# Substitutions in a nanobody against an ArnR1-like protein

The target is an ArnR1-like winged helix-turn-helix domain-containing protein from Nitrososphaerota.

Target sequence: MKYRSRADICTEILKIADRGTSKTKIMYGAYLSFTQLREYLKLLLDNGMLSFDEKTMQYRTTETGHNFIKMYERIDQMFDRKQQTGSEKG

Starting nanobody, numbered sequentially along the chain: EVQLVESGGGLVQPGGSLRLSCAASGFSVAFGALSWVRQAPGKGLEWIGRIYFDRPPKYNPSLQSLVTISRDNSKNTLYLQMNSLRAEDTATYYCARLDVVDFAFDYWGQGTTVTVSS

Co-folded model of the target and the binder:
């Protein structure tokens, strides 16, 4: 598995939570430790990219979170296509 | 650092109205799960209501006709409007933030005291 940036991990979480999901599904789906799960959930909630629905007990990606996904993927796609010799820096 | 500071308490006559403020720093009130809680002298804590994200405020059913919770995101401030105040509304009023990851109130203000008396 390649090294993931914080933005990569945030994007993965936001994709998993697209239609609402549990903490457990986020943790396993994004390959997070319990400490990372808490750190990233607090980060995304504090920035309004994720919200919690107490009725369903689920975390769901907000409109802001979806916009983050779209912007990040567009930037990443632009660099990967234009910098094919430097696609991985390690 | 996260801080919550209540203000606006004081002496008010029965039947009067009062607006309490809770100035927040270290996070945005637009995204936090924020509650008002009160404690009358010699009594336990009584939850008044909550505002969270884009949802309408939720209230303690026994108080919902007497109170309104709102916020001003530009001032990062939470408000509690109270109307038709009675002696039993005498209490210390706190604002508190709920951590929706761990489901515990992680930050509390110092409280502001409201006394309803003639």
């Amino acid at each position: 598995m390649k090294y993931r940036s914080r933005a990569d991990i945030c994007t993965e979480i936001l994709k998993i939570a697209d239609r609402g999901t549990s903490k457990t599904k986020i943790m396993y789906g994004a390959y997070l430790s319990f400490t990372q799960l808490r750190e990233y959930l607090k980060l995304l909630l504090d920035n309004g990219m994720l919200s919690f629905d107490e009725k369903t007990m689920q975390y769901r990606t907000t409109e802001t979170g979806h916009n983050f996904i779209k912007m990040y993927e567009r930037i990443d796609q632009m660099f990967d296509r234009k910098q094919q010799t430097g696609s991985e820096k390690g | 650092e996260v801080q919550l500071v209540e203000s606006g308490g004081g002496l008010v006559q029965p039947g009067g109205s009062l607006r309490l403020s809770c100035a927040a720093s270290g996070f945005s009130v637009a995204f936090g799960a924020l509650s008002w809680v009160r404690q009358a002298p010699g009594k336990g804590l009584e939850w008044i209501g909550r505002i969270y994200f884009d949802r309408p405020p939720k209230y303690n059913p026994s108080l919902q006709s007497l109170v309104t919770i709102s916020r001003d995101n530009s001032k990062n401030t939470l408000y509690l409007q109270m109307n038709s105040l009675r002696a039993e509304d005498t209490a210390t009023y706190y604002c508190a933030r709920l951590d929706v990851v761990d489901f515990a109130f992680d930050y509390w203000g110092q409280g502001t005291t409201v006394t309803v008396s003639s």

All structures and binding effects here are computed predictions, so experiments might tell a different story.

## 1. F103V

F103V brings a large predicted loss in complex formation. The binder's F103, in CDR3, rests against target F52 and M57, and with valine there is no reliable docking geometry. The short, branched side chain probably cannot cover the surface that the ring does.

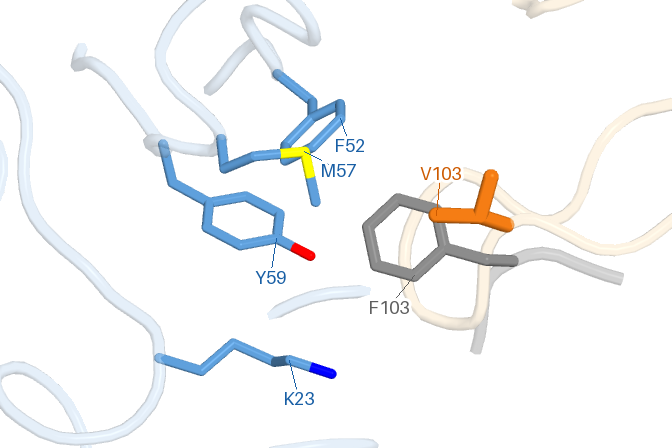
F103V overlaid on the earlier pose, with the old side chain gray, the new one orange, and target K23, F52, M57 and Y59 blue. These views use one predicted model apiece and draw its polar contacts as dashes; some don't hold up in repeat predictions, and the text doesn't count them.

## 2. R55Y and D102W

The R55Y/D102W variant is expected to bind far more loosely than the running best, still the starting design. Binder R55 hydrogen-bonds to the backbone of target F52, while binder D102 forms salt bridges with target R38 and K42. The variant finds no convincing placement. Losing an acid beside two basic residues is a plausible cause, but either substitution could contribute.

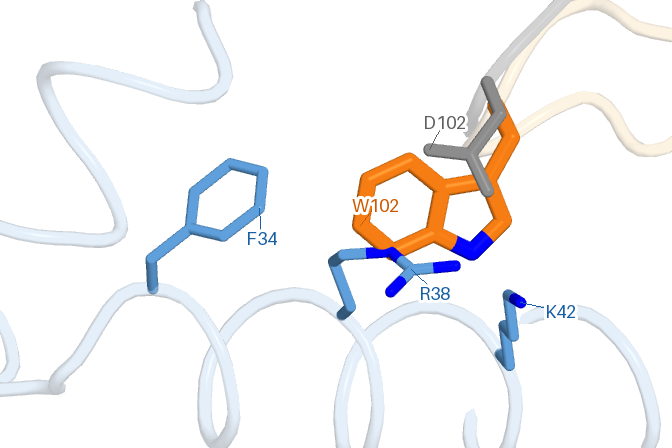
D102W overlaid on the earlier pose, with target F34, R38 and K42.

## 3. F53S and R97Y

With F53S and R97Y in place, modelled engagement of the target is much poorer. Binder F53 lies against target S51 and T62, whereas binder R97 only grazes target D46. Serine would give up most of the ring's packing, though without a dependable complex neither effect can be traced.

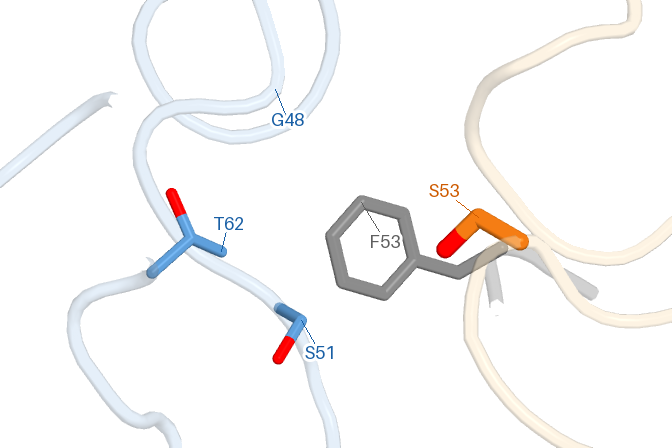
F53S overlaid on the earlier pose, with target G48, S51 and T62.

## 4. R50G

For R50G, the predicted verdict is sharply worsened binding. This CDR2 arginine makes a salt bridge with target E54. Glycine removes the charge and loosens the backbone, either of which may explain why no clear binding mode emerges.

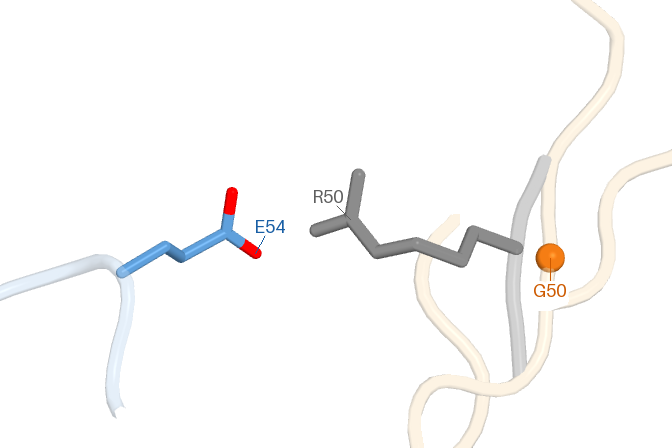
R50G overlaid on the earlier pose, with target E54.

## 5. R50H and V101Q

Relative to the running best, R50H with V101Q seems to strongly disfavor the modelled complex, leaving its arrangement uncertain. Histidine is shorter than arginine and mostly neutral, so it is probably a poor replacement opposite target E54. Binder V101 packs against target R38, L41 and K42 and makes a backbone hydrogen bond to target K23, so two contact sites are altered at once.

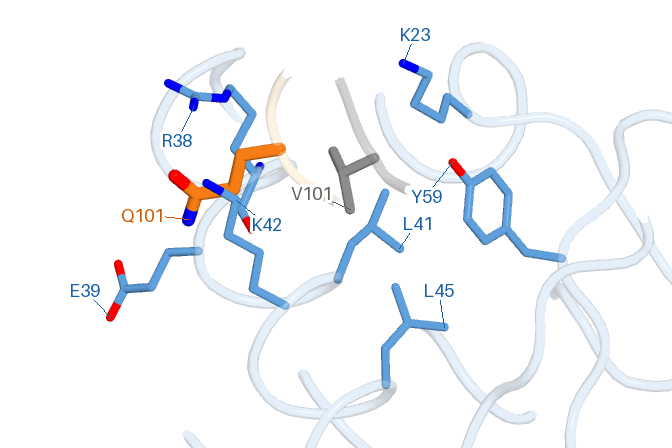
V101Q overlaid on the earlier pose, with target K23, R38, L41 and K42.

## 6. R97K

The computed consequence of R97K is a large loss in binding. Lysine keeps the charge, and the arginine only brushes target D46, yet the variant cannot be placed with confidence. The contacts do not explain this.

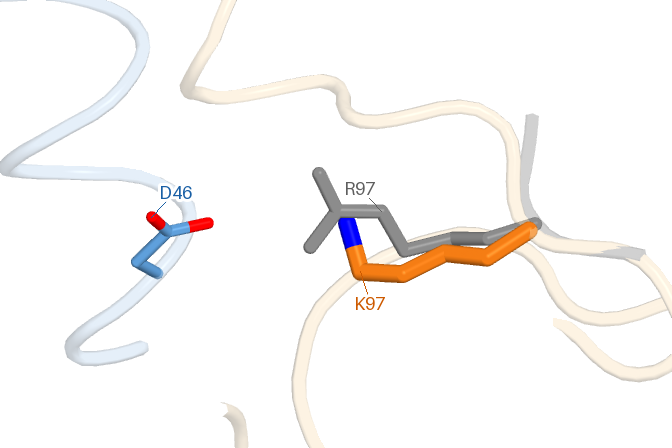
R97K overlaid on the earlier pose, with target D46.

## 7. F53L and F103I

The F53L/F103I variant is predicted to be looser than the running best. Binder L53 keeps only a glancing contact with target S51 and loses target T62. Binder I103 still meets target F52 and M57, while binder V101 loses its packing against target K42. Hydrophobic character alone appears insufficient to replace both rings.

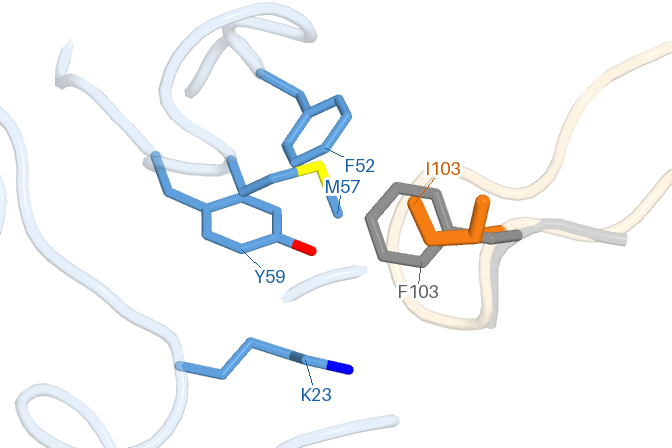
F103I with target K23, F52, M57 and Y59.

## 8. F31Y and V100L

With F31Y and V100L in place, the target is predicted to be engaged better, and both are carried forward. In CDR1, Y31 keeps the ring's contacts with target N47 and G48 and adds D46. Binder L100, like valine, packs against target L45 and F52 and makes a backbone hydrogen bond to target Y59.

Elsewhere, binder K58 gains a salt bridge with target E54, and binder F103 loses contact with target M57. The added contacts may account for the gain, but neither substitution can be credited alone.

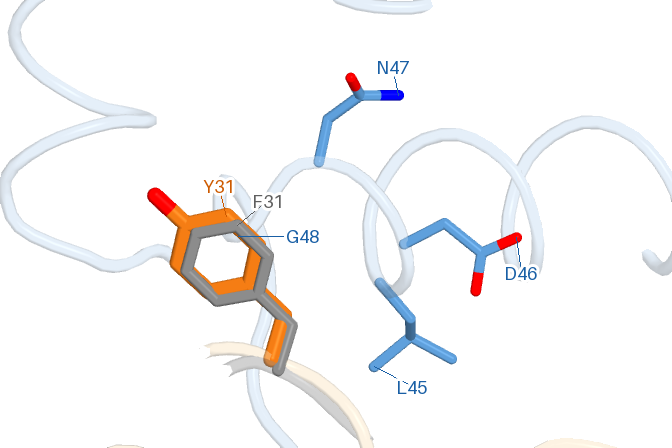
F31Y with target L45, D46, N47 and G48.

## 9. Y52V and V101D

For Y52V with V101D, computed binding worsens greatly, and no trustworthy complex forms. Valine lacks the hydroxyl with which binder Y52 can hydrogen-bond to the backbone of target F52. Aspartate at 101 might seem suited to target R38 and K42, but the original valine probably uses their hydrocarbon stems, along with L41, as a nonpolar seat.

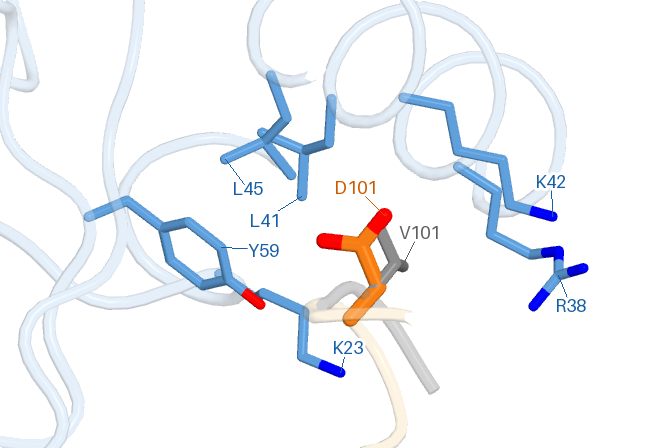
V101D overlaid on the earlier pose, with target K23, R38, L41 and K42.

## 10. Y31N and F103M

Compared with the running best, Y31N with F103M is predicted to disfavor complex formation. Binder N31 gains a hydrogen bond to the backbone of target D46 and still packs against D46 and G48, but loses N47. Binder M103 retains contact with target F52. The new bond apparently does not make up for replacing two rigid aromatic surfaces.

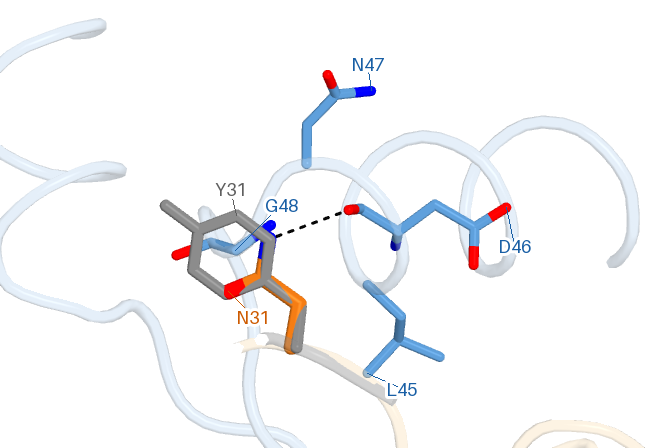
Y31N with target L45, D46, N47 and G48.

## 11. Y52V and F103L

Y52V with F103L produces a large loss in predicted binding. In the running best both residues hold target F52, the tyrosine by hydrogen-bonding to its backbone and the phenylalanine by packing. Weakening both holds could explain why the variant has no well-defined placement.

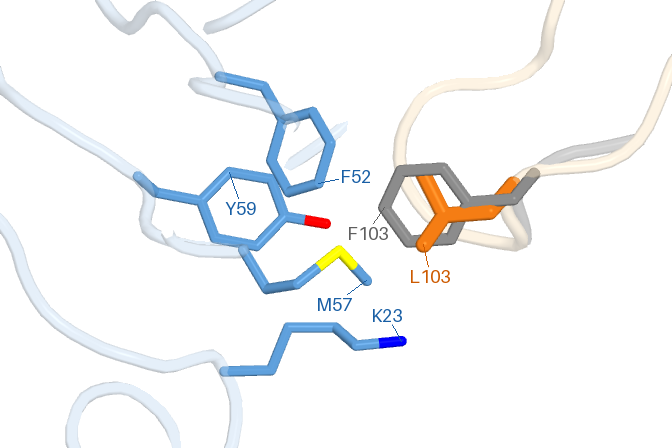
F103L with target K23, F52, M57 and Y59.

## 12. R55E and D106A

A binder carrying R55E and D106A is expected to be looser than the running best. Position 55 loses its hydrogen bond to the backbone of target F52 and now puts a negative charge near target D53. Position 106 makes no persistent target contact before or after, so R55E is the likelier cause, though it is not isolated.

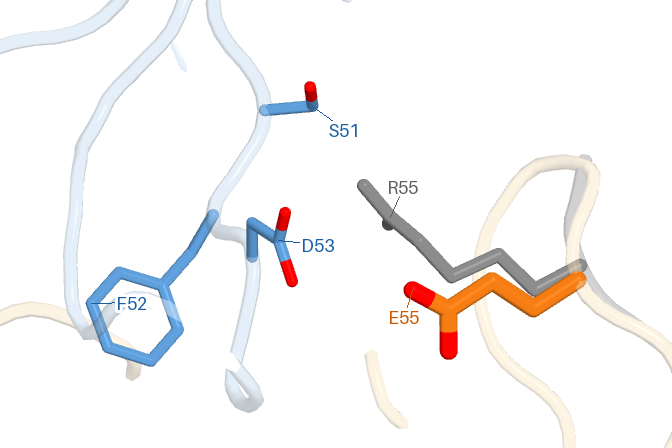
R55E with target S51, F52 and D53.

## 13. V101Q

With V101Q alone in place, modelled engagement is far worse than for the running best, and the docking becomes unreliable. This substitution is therefore damaging even with binder R50 intact. A longer side chain ending in a polar amide probably fits badly where valine nestles against target R38, L41 and K42.

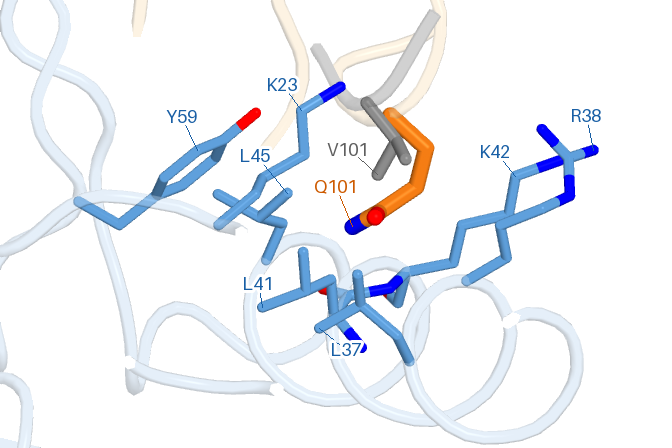
V101Q overlaid on the earlier pose, with target K23, R38, L41 and K42.

## 14. V101E

The predicted verdict on V101E is much weaker binding, with no settled geometry. Glutamate offers a charge complementary to target R38 and K42, yet it fares poorly, as glutamine does. This supports the idea that the site rewards compact nonpolar packing over charge pairing.

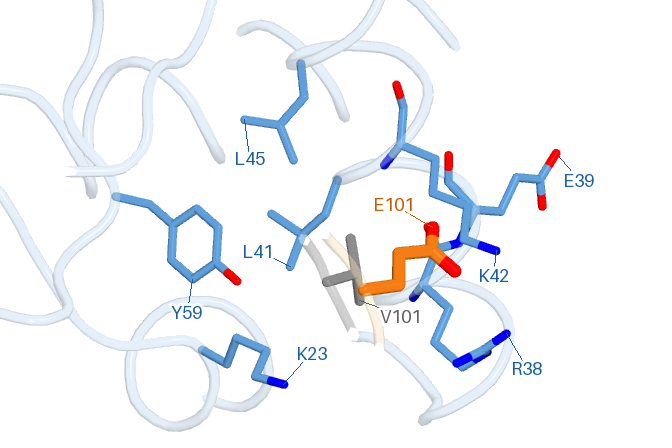
V101E overlaid on the earlier pose, with target R38, E39, L41 and K42.

## 15. Y52K

Against the running best, Y52K appears to strongly disfavor the computed complex, and no credible binding mode remains. Lysine can donate hydrogen bonds, but its flexible, charged chain probably cannot present a donor to the backbone of target F52 as the tyrosine ring does.

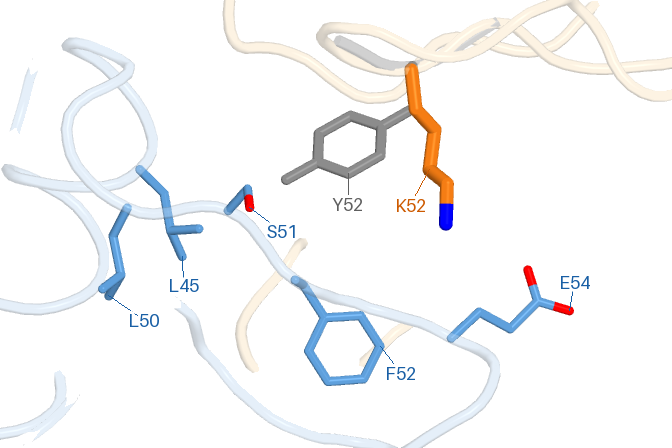
Y52K overlaid on the earlier pose, with target L50, S51, F52 and E54.

## 16. K58R and D99R

K58R with D99R leads to a large predicted loss in complex formation. Binder K58 pairs with target E54, and binder D99 with target K42, but the variant's placement is too uncertain to assign contacts. K58R preserves charge, whereas D99R reverses it beside a lysine, making repulsion a reasonable but unproven explanation.

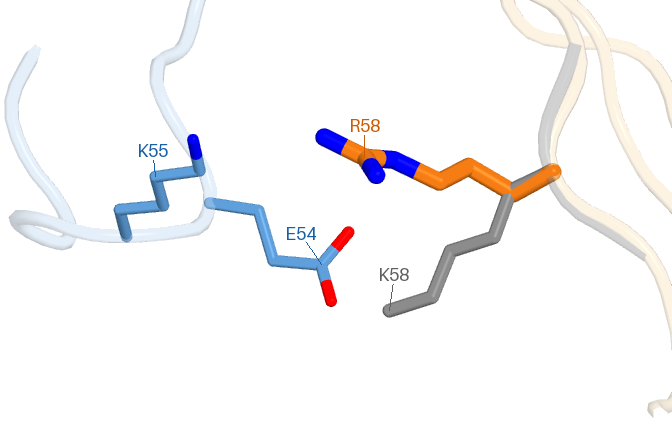
K58R overlaid on the earlier pose, with target E54 and K55.

## 17. L98Y

The L98Y variant is predicted to bind more tightly and becomes the running best. Neither leucine nor tyrosine here touches the target consistently. Binder F103, however, gains packing against target K23 and M57, while binder L100 loses target L45. The effect is presumably indirect, perhaps through the shape of CDR3.

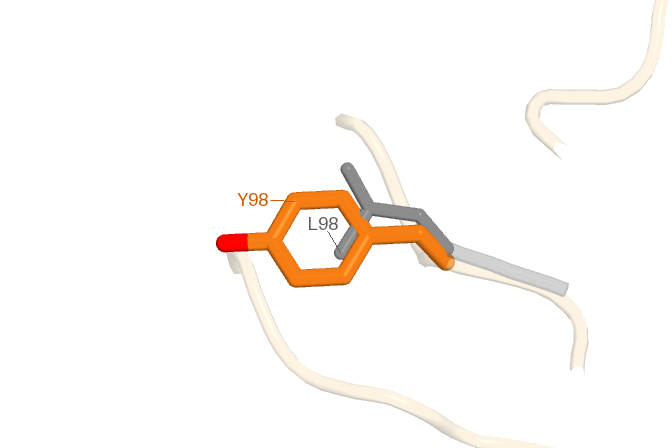
L98Y, with no target residue close enough to be drawn.

## 18. A33H and A104Y

With A33H and A104Y in place, modelled engagement improves on the running best, and both are kept. In CDR1, H33 reaches target E54 with a hydrogen bond that alanine's side chain cannot make. Binder position 104 has no lasting target contact in either form.

Binder L100 regains target L45, while binder D102 loses its salt bridge to target K42 and binder F103 loses target K23. The new hydrogen bond is an attractive explanation, but Y104 could also help indirectly.

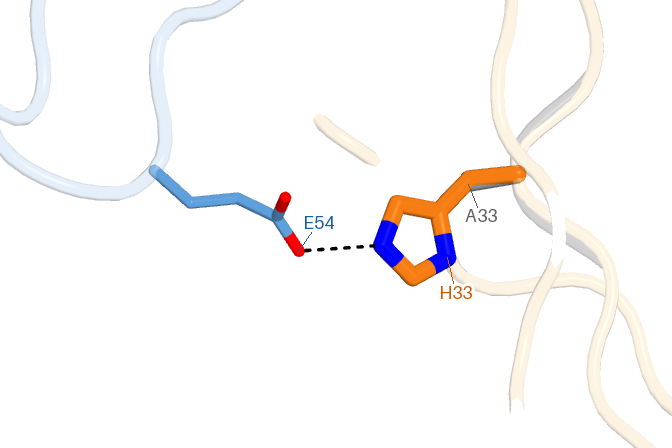
A33H with target E54.

## 19. Y31V and H33G

For Y31V with H33G, predicted binding deteriorates severely, and the binder has no reliable position. These substitutions remove the ring lying across target D46, N47 and G48 and the side chain bonded to target E54. Together they probably strip CDR1 of its grip.

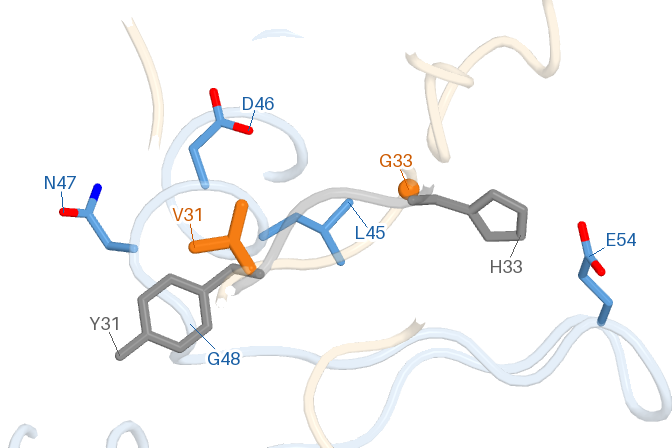
Y31V and H33G overlaid on the earlier pose, with target D46, N47, G48 and E54.

## What this target wants from a binder

The overall best is variant 18, carrying F31Y, A33H, L98Y, V100L and A104Y. It is predicted to bind far better than the starting design, with a confidently modelled interface.

Final sequence: EVQLVESGGGLVQPGGSLRLSCAASGFSVAYGHLSWVRQAPGKGLEWIGRIYFDRPPKYNPSLQSLVTISRDNSKNTLYLQMNSLRAEDTATYYCARYDLVDFYFDYWGQGTTVTVSS

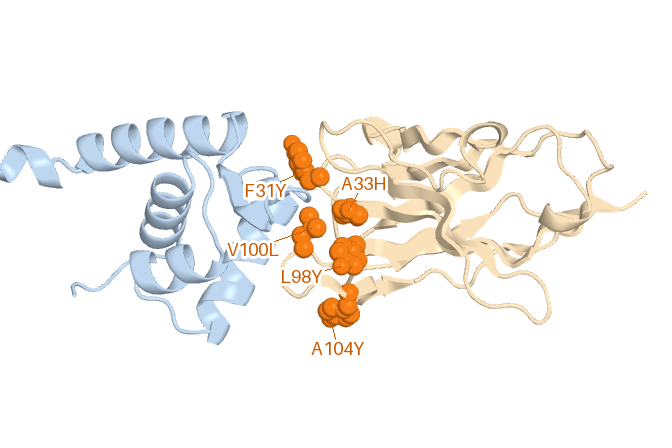
The final complex, with the target pale blue, the binder pale orange, and side chains that differ from the start as orange spheres.

The predictions favor a nonpolar CDR3 core: L100 against target L45 and F52, compact V101 against target R38, L41 and K42, and aromatic F103 against target F52 and M57. They also favor rings at binder 31, over target D46 to G48, and binder 53, against target S51 and T62.

Around this core, the favored polar contacts are binder Y52 and R55 to the backbone of target F52, binder R50 and H33 to target E54, and binder D102 to target R38. Tyrosine is favored at binder 98 without direct contact, while Y104 is supported only in company with H33. Arginine is preferred to lysine at binder 97, even though it ends up near the like charge of target K42.

The predictions argue against polar or acidic residues at binder 101 and against removing R50 or shrinking the interface rings. On the evidence of paired substitutions, they also discourage charge reversals at binder 55 and 99.